The starting design is a nanobody (VHH) directed at ferrous iron transport protein A from an unclassified member of the Cyanobacteriota.

Target sequence: MPLAKARAGDRLCIVSLRGNHHTIEHFHKMGFCPGTEVQVISRSLSGSVVVTIGDTRLGLGARMSQQVMVKV

Starting design: QVQLVESGGGSVQAGGSLRLSCVASGDISDIFAIGWFRQAPGKEREGVAALLIEIKFPYYADSVKGRFTVSLDNAKNTVYLQMNSLKPEDTALYYCAAVDADFYQFGSRSSVSYWGQGTQVTVSA

Computed backbone of the complex, before any changes:
Amino acid sequence: MPLAKARAGDRLCIVSLRGNHHTIEHFHKMGFCPGTEVQVISRSLSGSVVVTIGDTRLGLGARMSQQVMVKV
Amino acid sequence: QVQLVESGGGSVQAGGSLRLSCVASGDISDIFAIGWFRQAPGKEREGVAALLIEIKFPYYADSVKGRFTVSLDNAKNTVYLQMNSLKPEDTALYYCAAVDADFYQFGSRSSVSYWGQGTQVTVSA
Repeated sequence: MPLAKARAGDRLCIVSLRGNHHTIEHFHKMGFCPGTEVQVISRSLSGSVVVTIGDTRLGLGARMSQQVMVKV
Repeated sequence: QVQLVESGGGSVQAGGSLRLSCVASGDISDIFAIGWFRQAPGKEREGVAALLIEIKFPYYADSVKGRFTVSLDNAKNTVYLQMNSLKPEDTALYYCAAVDADFYQFGSRSSVSYWGQGTQVTVSA
């Protein structure tokens, strides 16, 4: 499912990233790689999220959070 | 184009309080996150507190948690930093910072799109 559909408190694993090579490289530099665990801290109705990866806390807008595919 | 103007800096004794203000103007509808960084002499500029505007989710550096509170007044386009229980280690130039991308890593200077001029906070022992 897309990260934009996750709920606060979910602990999810990144499966894949959508987009062109530039978009995917940008995600990788931010720590969004397949196999990485993501904790969802908060989500807006639009699908914007606050997440943690390790000790790093990140805010993603709705467009970007739709491009990150995750599983339980 | 966004302009950020800080105010509220000054000198205070340890244990005291200050409230910083940052007024945002211009094309502010696209601002994703807004907050505060600080820089002491000889140190790197570090993230202090930030707020994602849509989610209204606050972030704080560990060194200020429980002492500092970030808040937003949408009617005045003003972000505040309430600083309580101030320590000499809090002495720094405090910068307002805004992000107009759709992504922000909390505490990251490279994500920042606009900086204010800075306001000095000095905490004496």

Numbering is sequential along each chain and follows no antibody scheme. All structures and binding outcomes are computational estimates, and none has been measured.

The binder's CDR3 lies along a target strand, with D102, Y104 and F106 forming backbone hydrogen bonds to target G61, G59 and R57, respectively. Binder D102 also makes a salt bridge with target R63, while F103 meets the target's hydrophobic M30, L58, L60 and M64. In CDR1, F32 covers target G59 to G61. CDR2 rests against target I41 to V50, where binder E54 hydrogen-bonds to S46 and S48.

## Mutant 1

Once L52Y and E54Q are adopted, the binder is predicted to hold the target more loosely. In CDR2, Y52 adds contact with target V50, but Q54 loses target S44 and the hydrogen bond to S46, keeping only the bond to S48. Either the added bulk or the lost bond could be responsible.

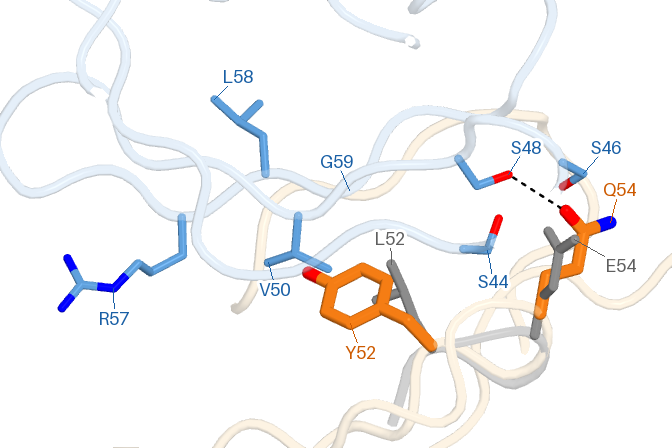
L52Y and E54Q near target S44, S46, S48, V50 and G59, with old side chains gray, new ones orange and target residues blue. Each close-up shows one of several predicted models, with close polar atoms joined by dashes; the text goes by what most predictions agree on, which may be fewer bonds.

## Mutant 2

The pair F32H and D102S is predicted to fall far short of the running best. No reliable binding pose emerges. The edits remove both the phenyl ring over target G59 to G61 and the charge facing target R63, so their effects cannot be separated.

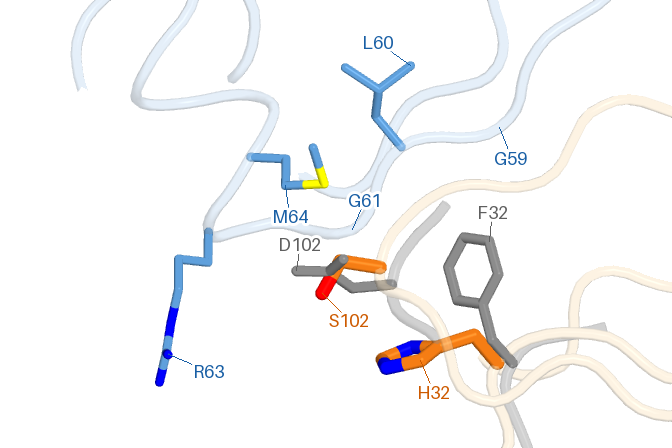
D102S and F32H with target G59, L60, G61, R63 and M64.

## Mutant 3

For I55R with D102N, computed binding deteriorates sharply, and the binder cannot be placed with confidence. A long cation replaces the isoleucine against target S48 and V49, and a neutral amide replaces the partner of target R63. Either could plausibly disrupt the interface.

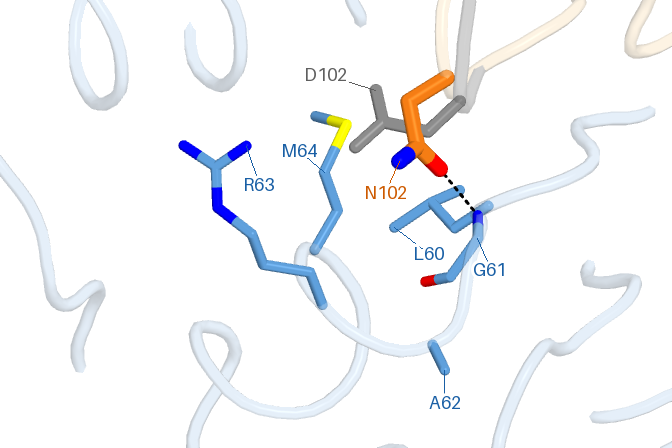
D102N with target L60 to M64.

## Mutant 4

With D102E and Q105R in place, the binder is expected to bind about as before, and neither edit is kept. E102 preserves the backbone bond to target G61 and the salt bridge to R63, suggesting that a longer acid fits. R105 lies against target T56 and L58, as the glutamine does.

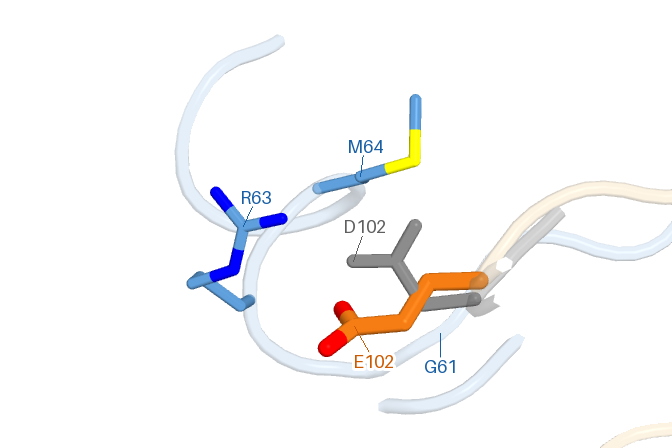
D102E with target G61, R63 and M64.

## Mutant 5

F57Y is predicted to outperform the running best and is carried forward. This CDR2 ring keeps target I41 and V50, gives up S42, and now both touches and hydrogen-bonds to target R57. The added hydroxyl probably supplies a polar link while the ring maintains hydrophobic contact.

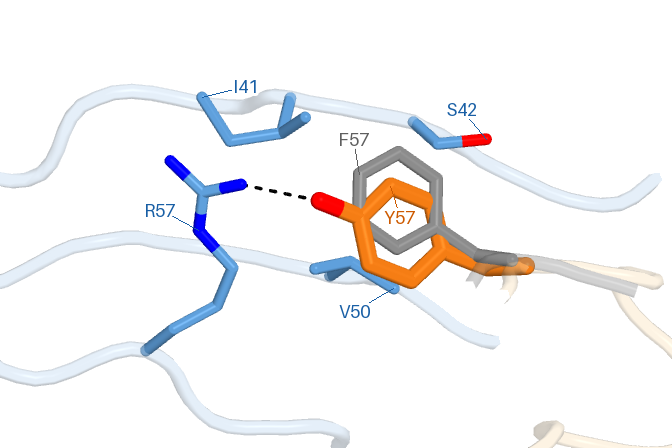
Binder F57Y with target I41, S42, V50 and R57.

## Mutant 6

For F32E, modelled binding becomes much weaker, with no dependable pose. Target G59, L60 and G61 offer a flat surface suited to a ring, where a carboxylate would likely shed water without gaining a charged partner.

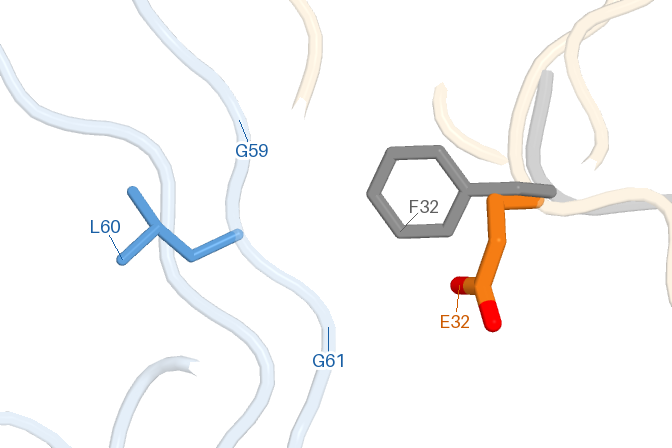
Binder F32E with target G59, L60 and G61.

## Mutant 7

Once I55V and D102E are introduced, predicted binding loosens. V55 trades target V49 for V50, and E102 retains the salt bridge to target R63. Elsewhere, binder Y57 loses its contact and hydrogen bond with target R57, which may explain the decline, though neither edit can be singled out.

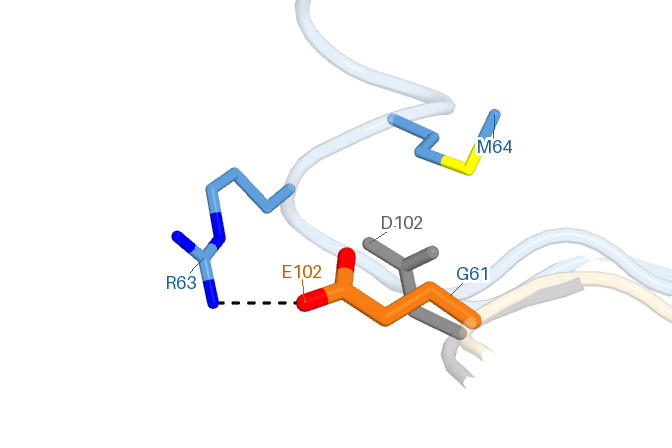
D102E beside target G61, R63 and M64.

## Mutant 8

Set against the running best, F32L with F103Y is predicted to do far worse. L32 only grazes target G59 to G61, while Y103 gains target H26 but loses L58 and L60. Thinner hydrophobic coverage of the strand, from either edit or both, is a likely cause.

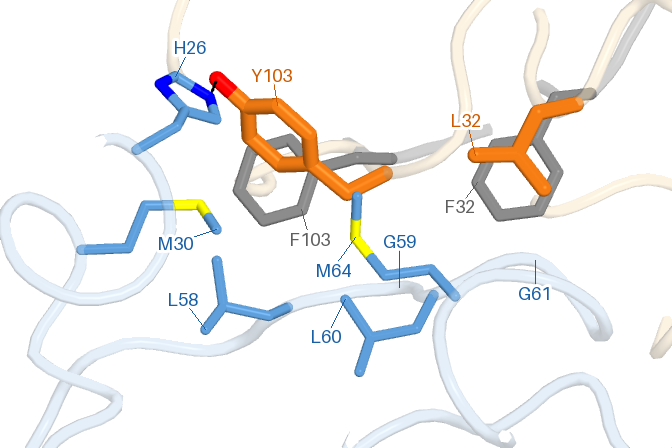
F103Y and F32L with target H26, M30, L58 to G61 and M64.

## Mutant 9

For Q105R alone, predicted binding persists essentially unchanged, and the edit is not retained. The arginine keeps target T56 but leaves L58, suggesting that the latter contact contributes little from this position.

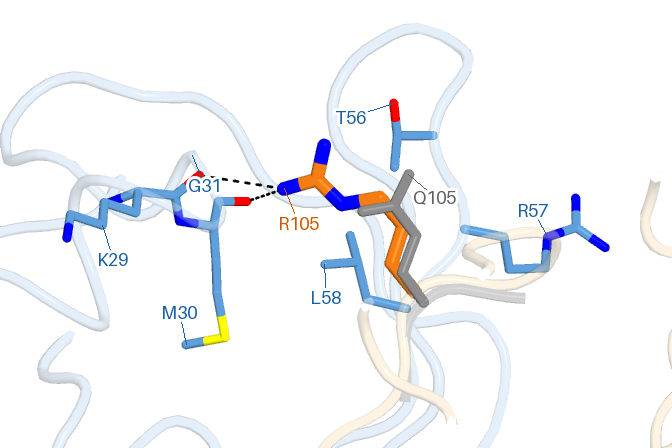
Q105R with target M30, T56, R57 and L58.

## Mutant 10

With D102T and Y104K, the binder is expected to bind far more loosely, and its placement is uncertain. Threonine cannot form the salt bridge to target R63, and lysine replaces an aromatic residue whose backbone pairs with target G59. The share of each CDR3 edit is unknown.

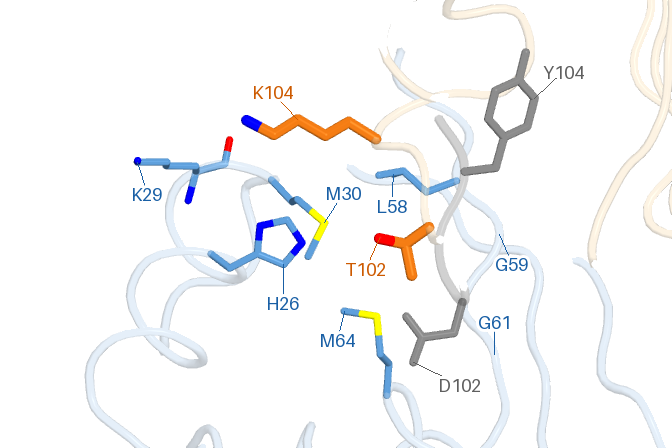
D102T and Y104K laid onto the earlier design's pose, with target H26, K29, M30, L58, G59, G61 and M64.

## Mutant 11

L52R is predicted to underperform the running best by a wide margin, and it yields no trustworthy pose. The leucine only brushes target V50 and G59, so the trouble probably lies in accommodating a large, charged side chain beside this nonpolar surface.

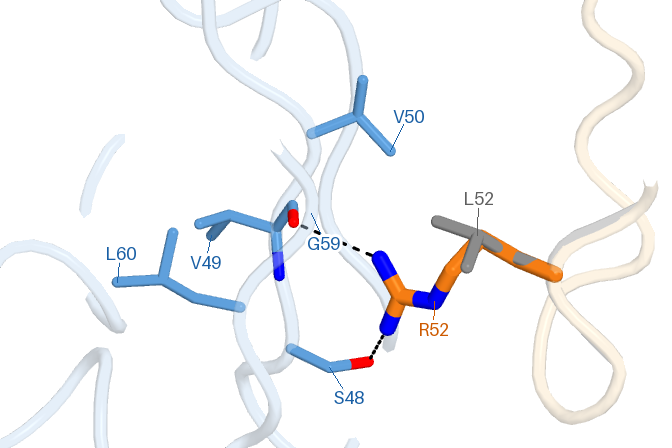
L52R with target S48, V49, V50, G59 and L60.

## Mutant 12

For Q105M, computed binding stays about level, and glutamine remains. Methionine touches the same target residues, T56 and L58. Position 105 thus appears to accept long polar, charged or hydrophobic side chains.

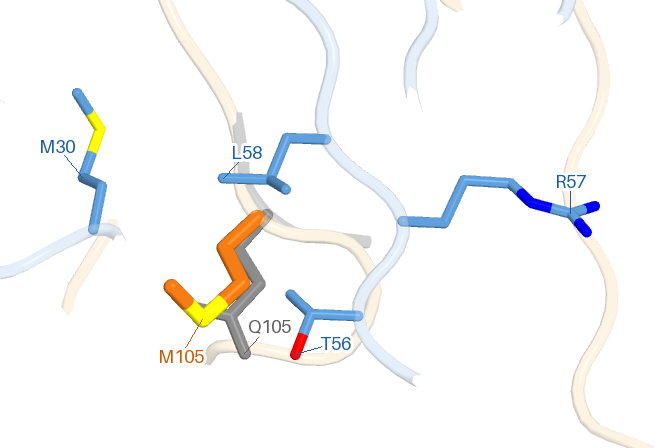
Q105M with target M30, T56, R57 and L58.

## Mutant 13

Once Y57F and F103W are made, the binder is predicted to bind much as before, so the running best stands. The reversion removes the hydrogen bond to target R57. W103 gains one to target H26 and keeps M30, L60 and M64, though not L58. Since tyrosine is favored at binder position 57 in isolation, tryptophan may be offsetting its loss.

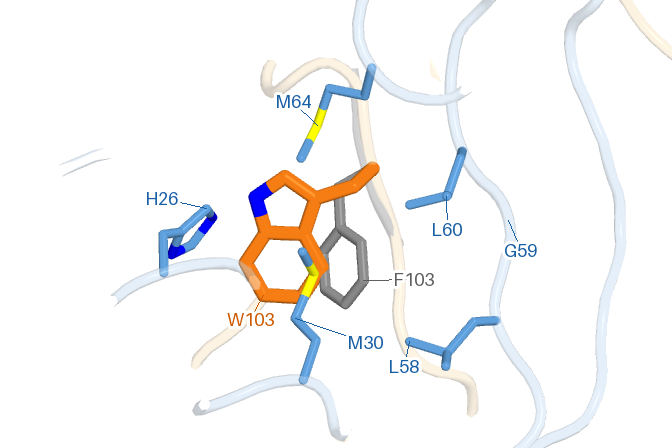
F103W with target H26, M30, L58, L60 and M64.

## Mutant 14

I28V with F106L is predicted to surpass the running best, and both edits are carried forward. Position 28 in CDR1 has no consistent target contact before or after. L106 keeps the backbone bond and contact with target R57 but loses L58, and binder F103 loses target L60. These contacts do not explain the gain, and neither edit is tested alone.

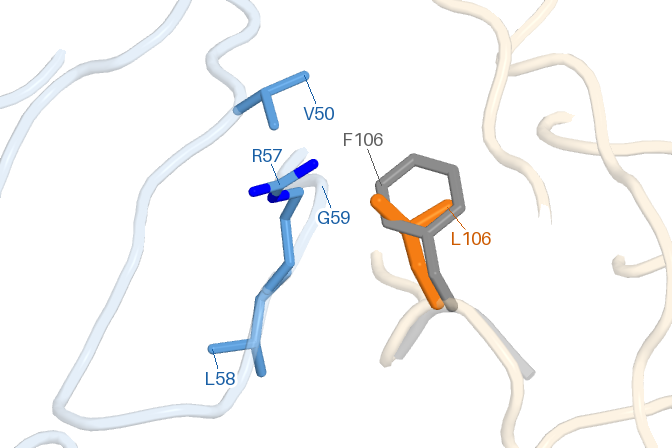
F106L with target V50, R57, L58 and G59.

## Mutant 15

For D102L, predicted binding deteriorates greatly. Leucine retains the backbone bond to target G61 and touches R63 and M64, but offers the arginine no countercharge. Loss of the acid is the likely cause, although the salt bridge is not evident in the running best at this stage.

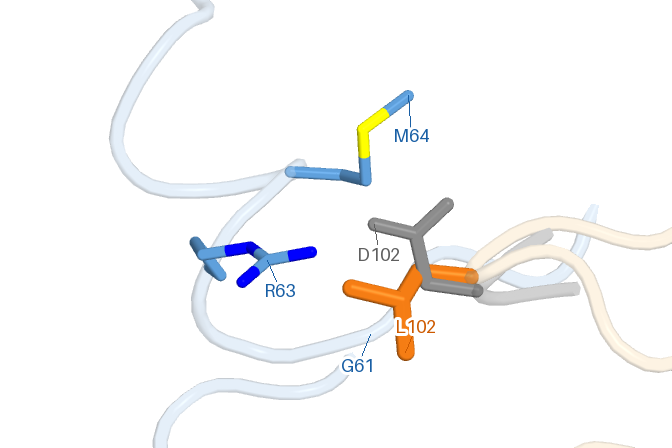
D102L with target G61, R63 and M64.

## Mutant 16

With L52A and I55V in place, the binder is predicted to bind more tightly, and both edits are kept. A52 only skims target V50, while V55 adds target S42 and R43 to its contacts with S48, V49 and V50. Binder F103 gains target F27, F32 and L60, whereas the binder's own F32 loses target G59 and L60. Smaller side chains may let CDR2 settle closer, but I55V also appears in a weaker mutant, so the credit belongs to the pair.

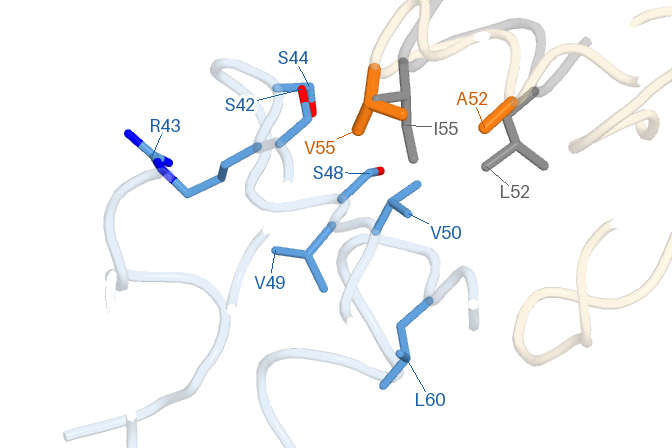
I55V and L52A with target S42, R43, S48, V49 and V50.

## Mutant 17

Y59R is predicted to trail far behind the running best and is dropped. The CDR2 tyrosine rests against target R57, and its replacement brings two positive charges together, probably turning a favorable contact into repulsion.

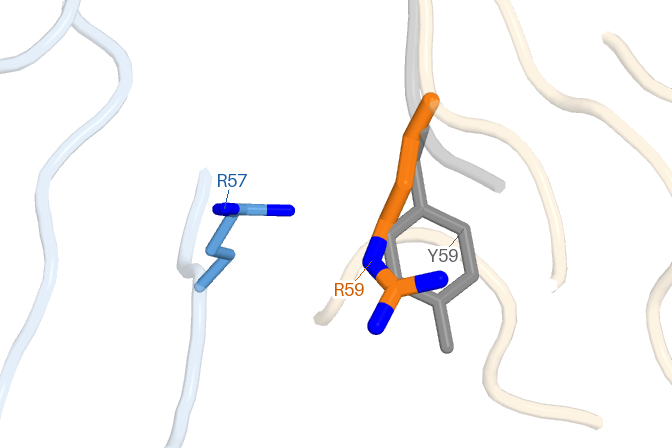
Y59R with target R57.

## The final design

The best design overall is mutant 16, which carries I28V, L52A, I55V, F57Y and F106L. It has a confidently modelled interface and is predicted to bind far better than the starting design.

Final sequence: QVQLVESGGGSVQAGGSLRLSCVASGDVSDIFAIGWFRQAPGKEREGVAALAIEVKYPYYADSVKGRFTVSLDNAKNTVYLQMNSLKPEDTALYYCAAVDADFYQLGSRSSVSYWGQGTQVTVSA

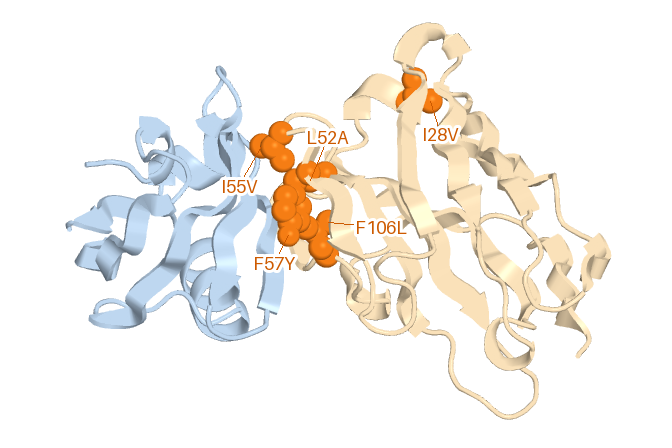
The whole final complex, with the target pale blue, the binder pale orange and side chains that differ from the start as orange spheres.

The predictions favor a CDR3 whose backbone at 102, 104 and 106 pairs with target G61, G59 and R57. They favor an acid at 102 facing target R63, and phenylalanine, or possibly tryptophan, at 103 against target M30, L60 and M64. Leucine serves at 106, at least alongside V28, and 105 is permissive. Elsewhere on the binder, the preferred arrangement has phenylalanine at 32, small nonpolar residues together at 52 and 55, glutamate retained at 54 beside the target serines, and tyrosines at 57 and 59 against target R57.

The clearest predicted liabilities are removing the acid at binder position 102, placing an acid at 32, and placing arginine at 52 or 59.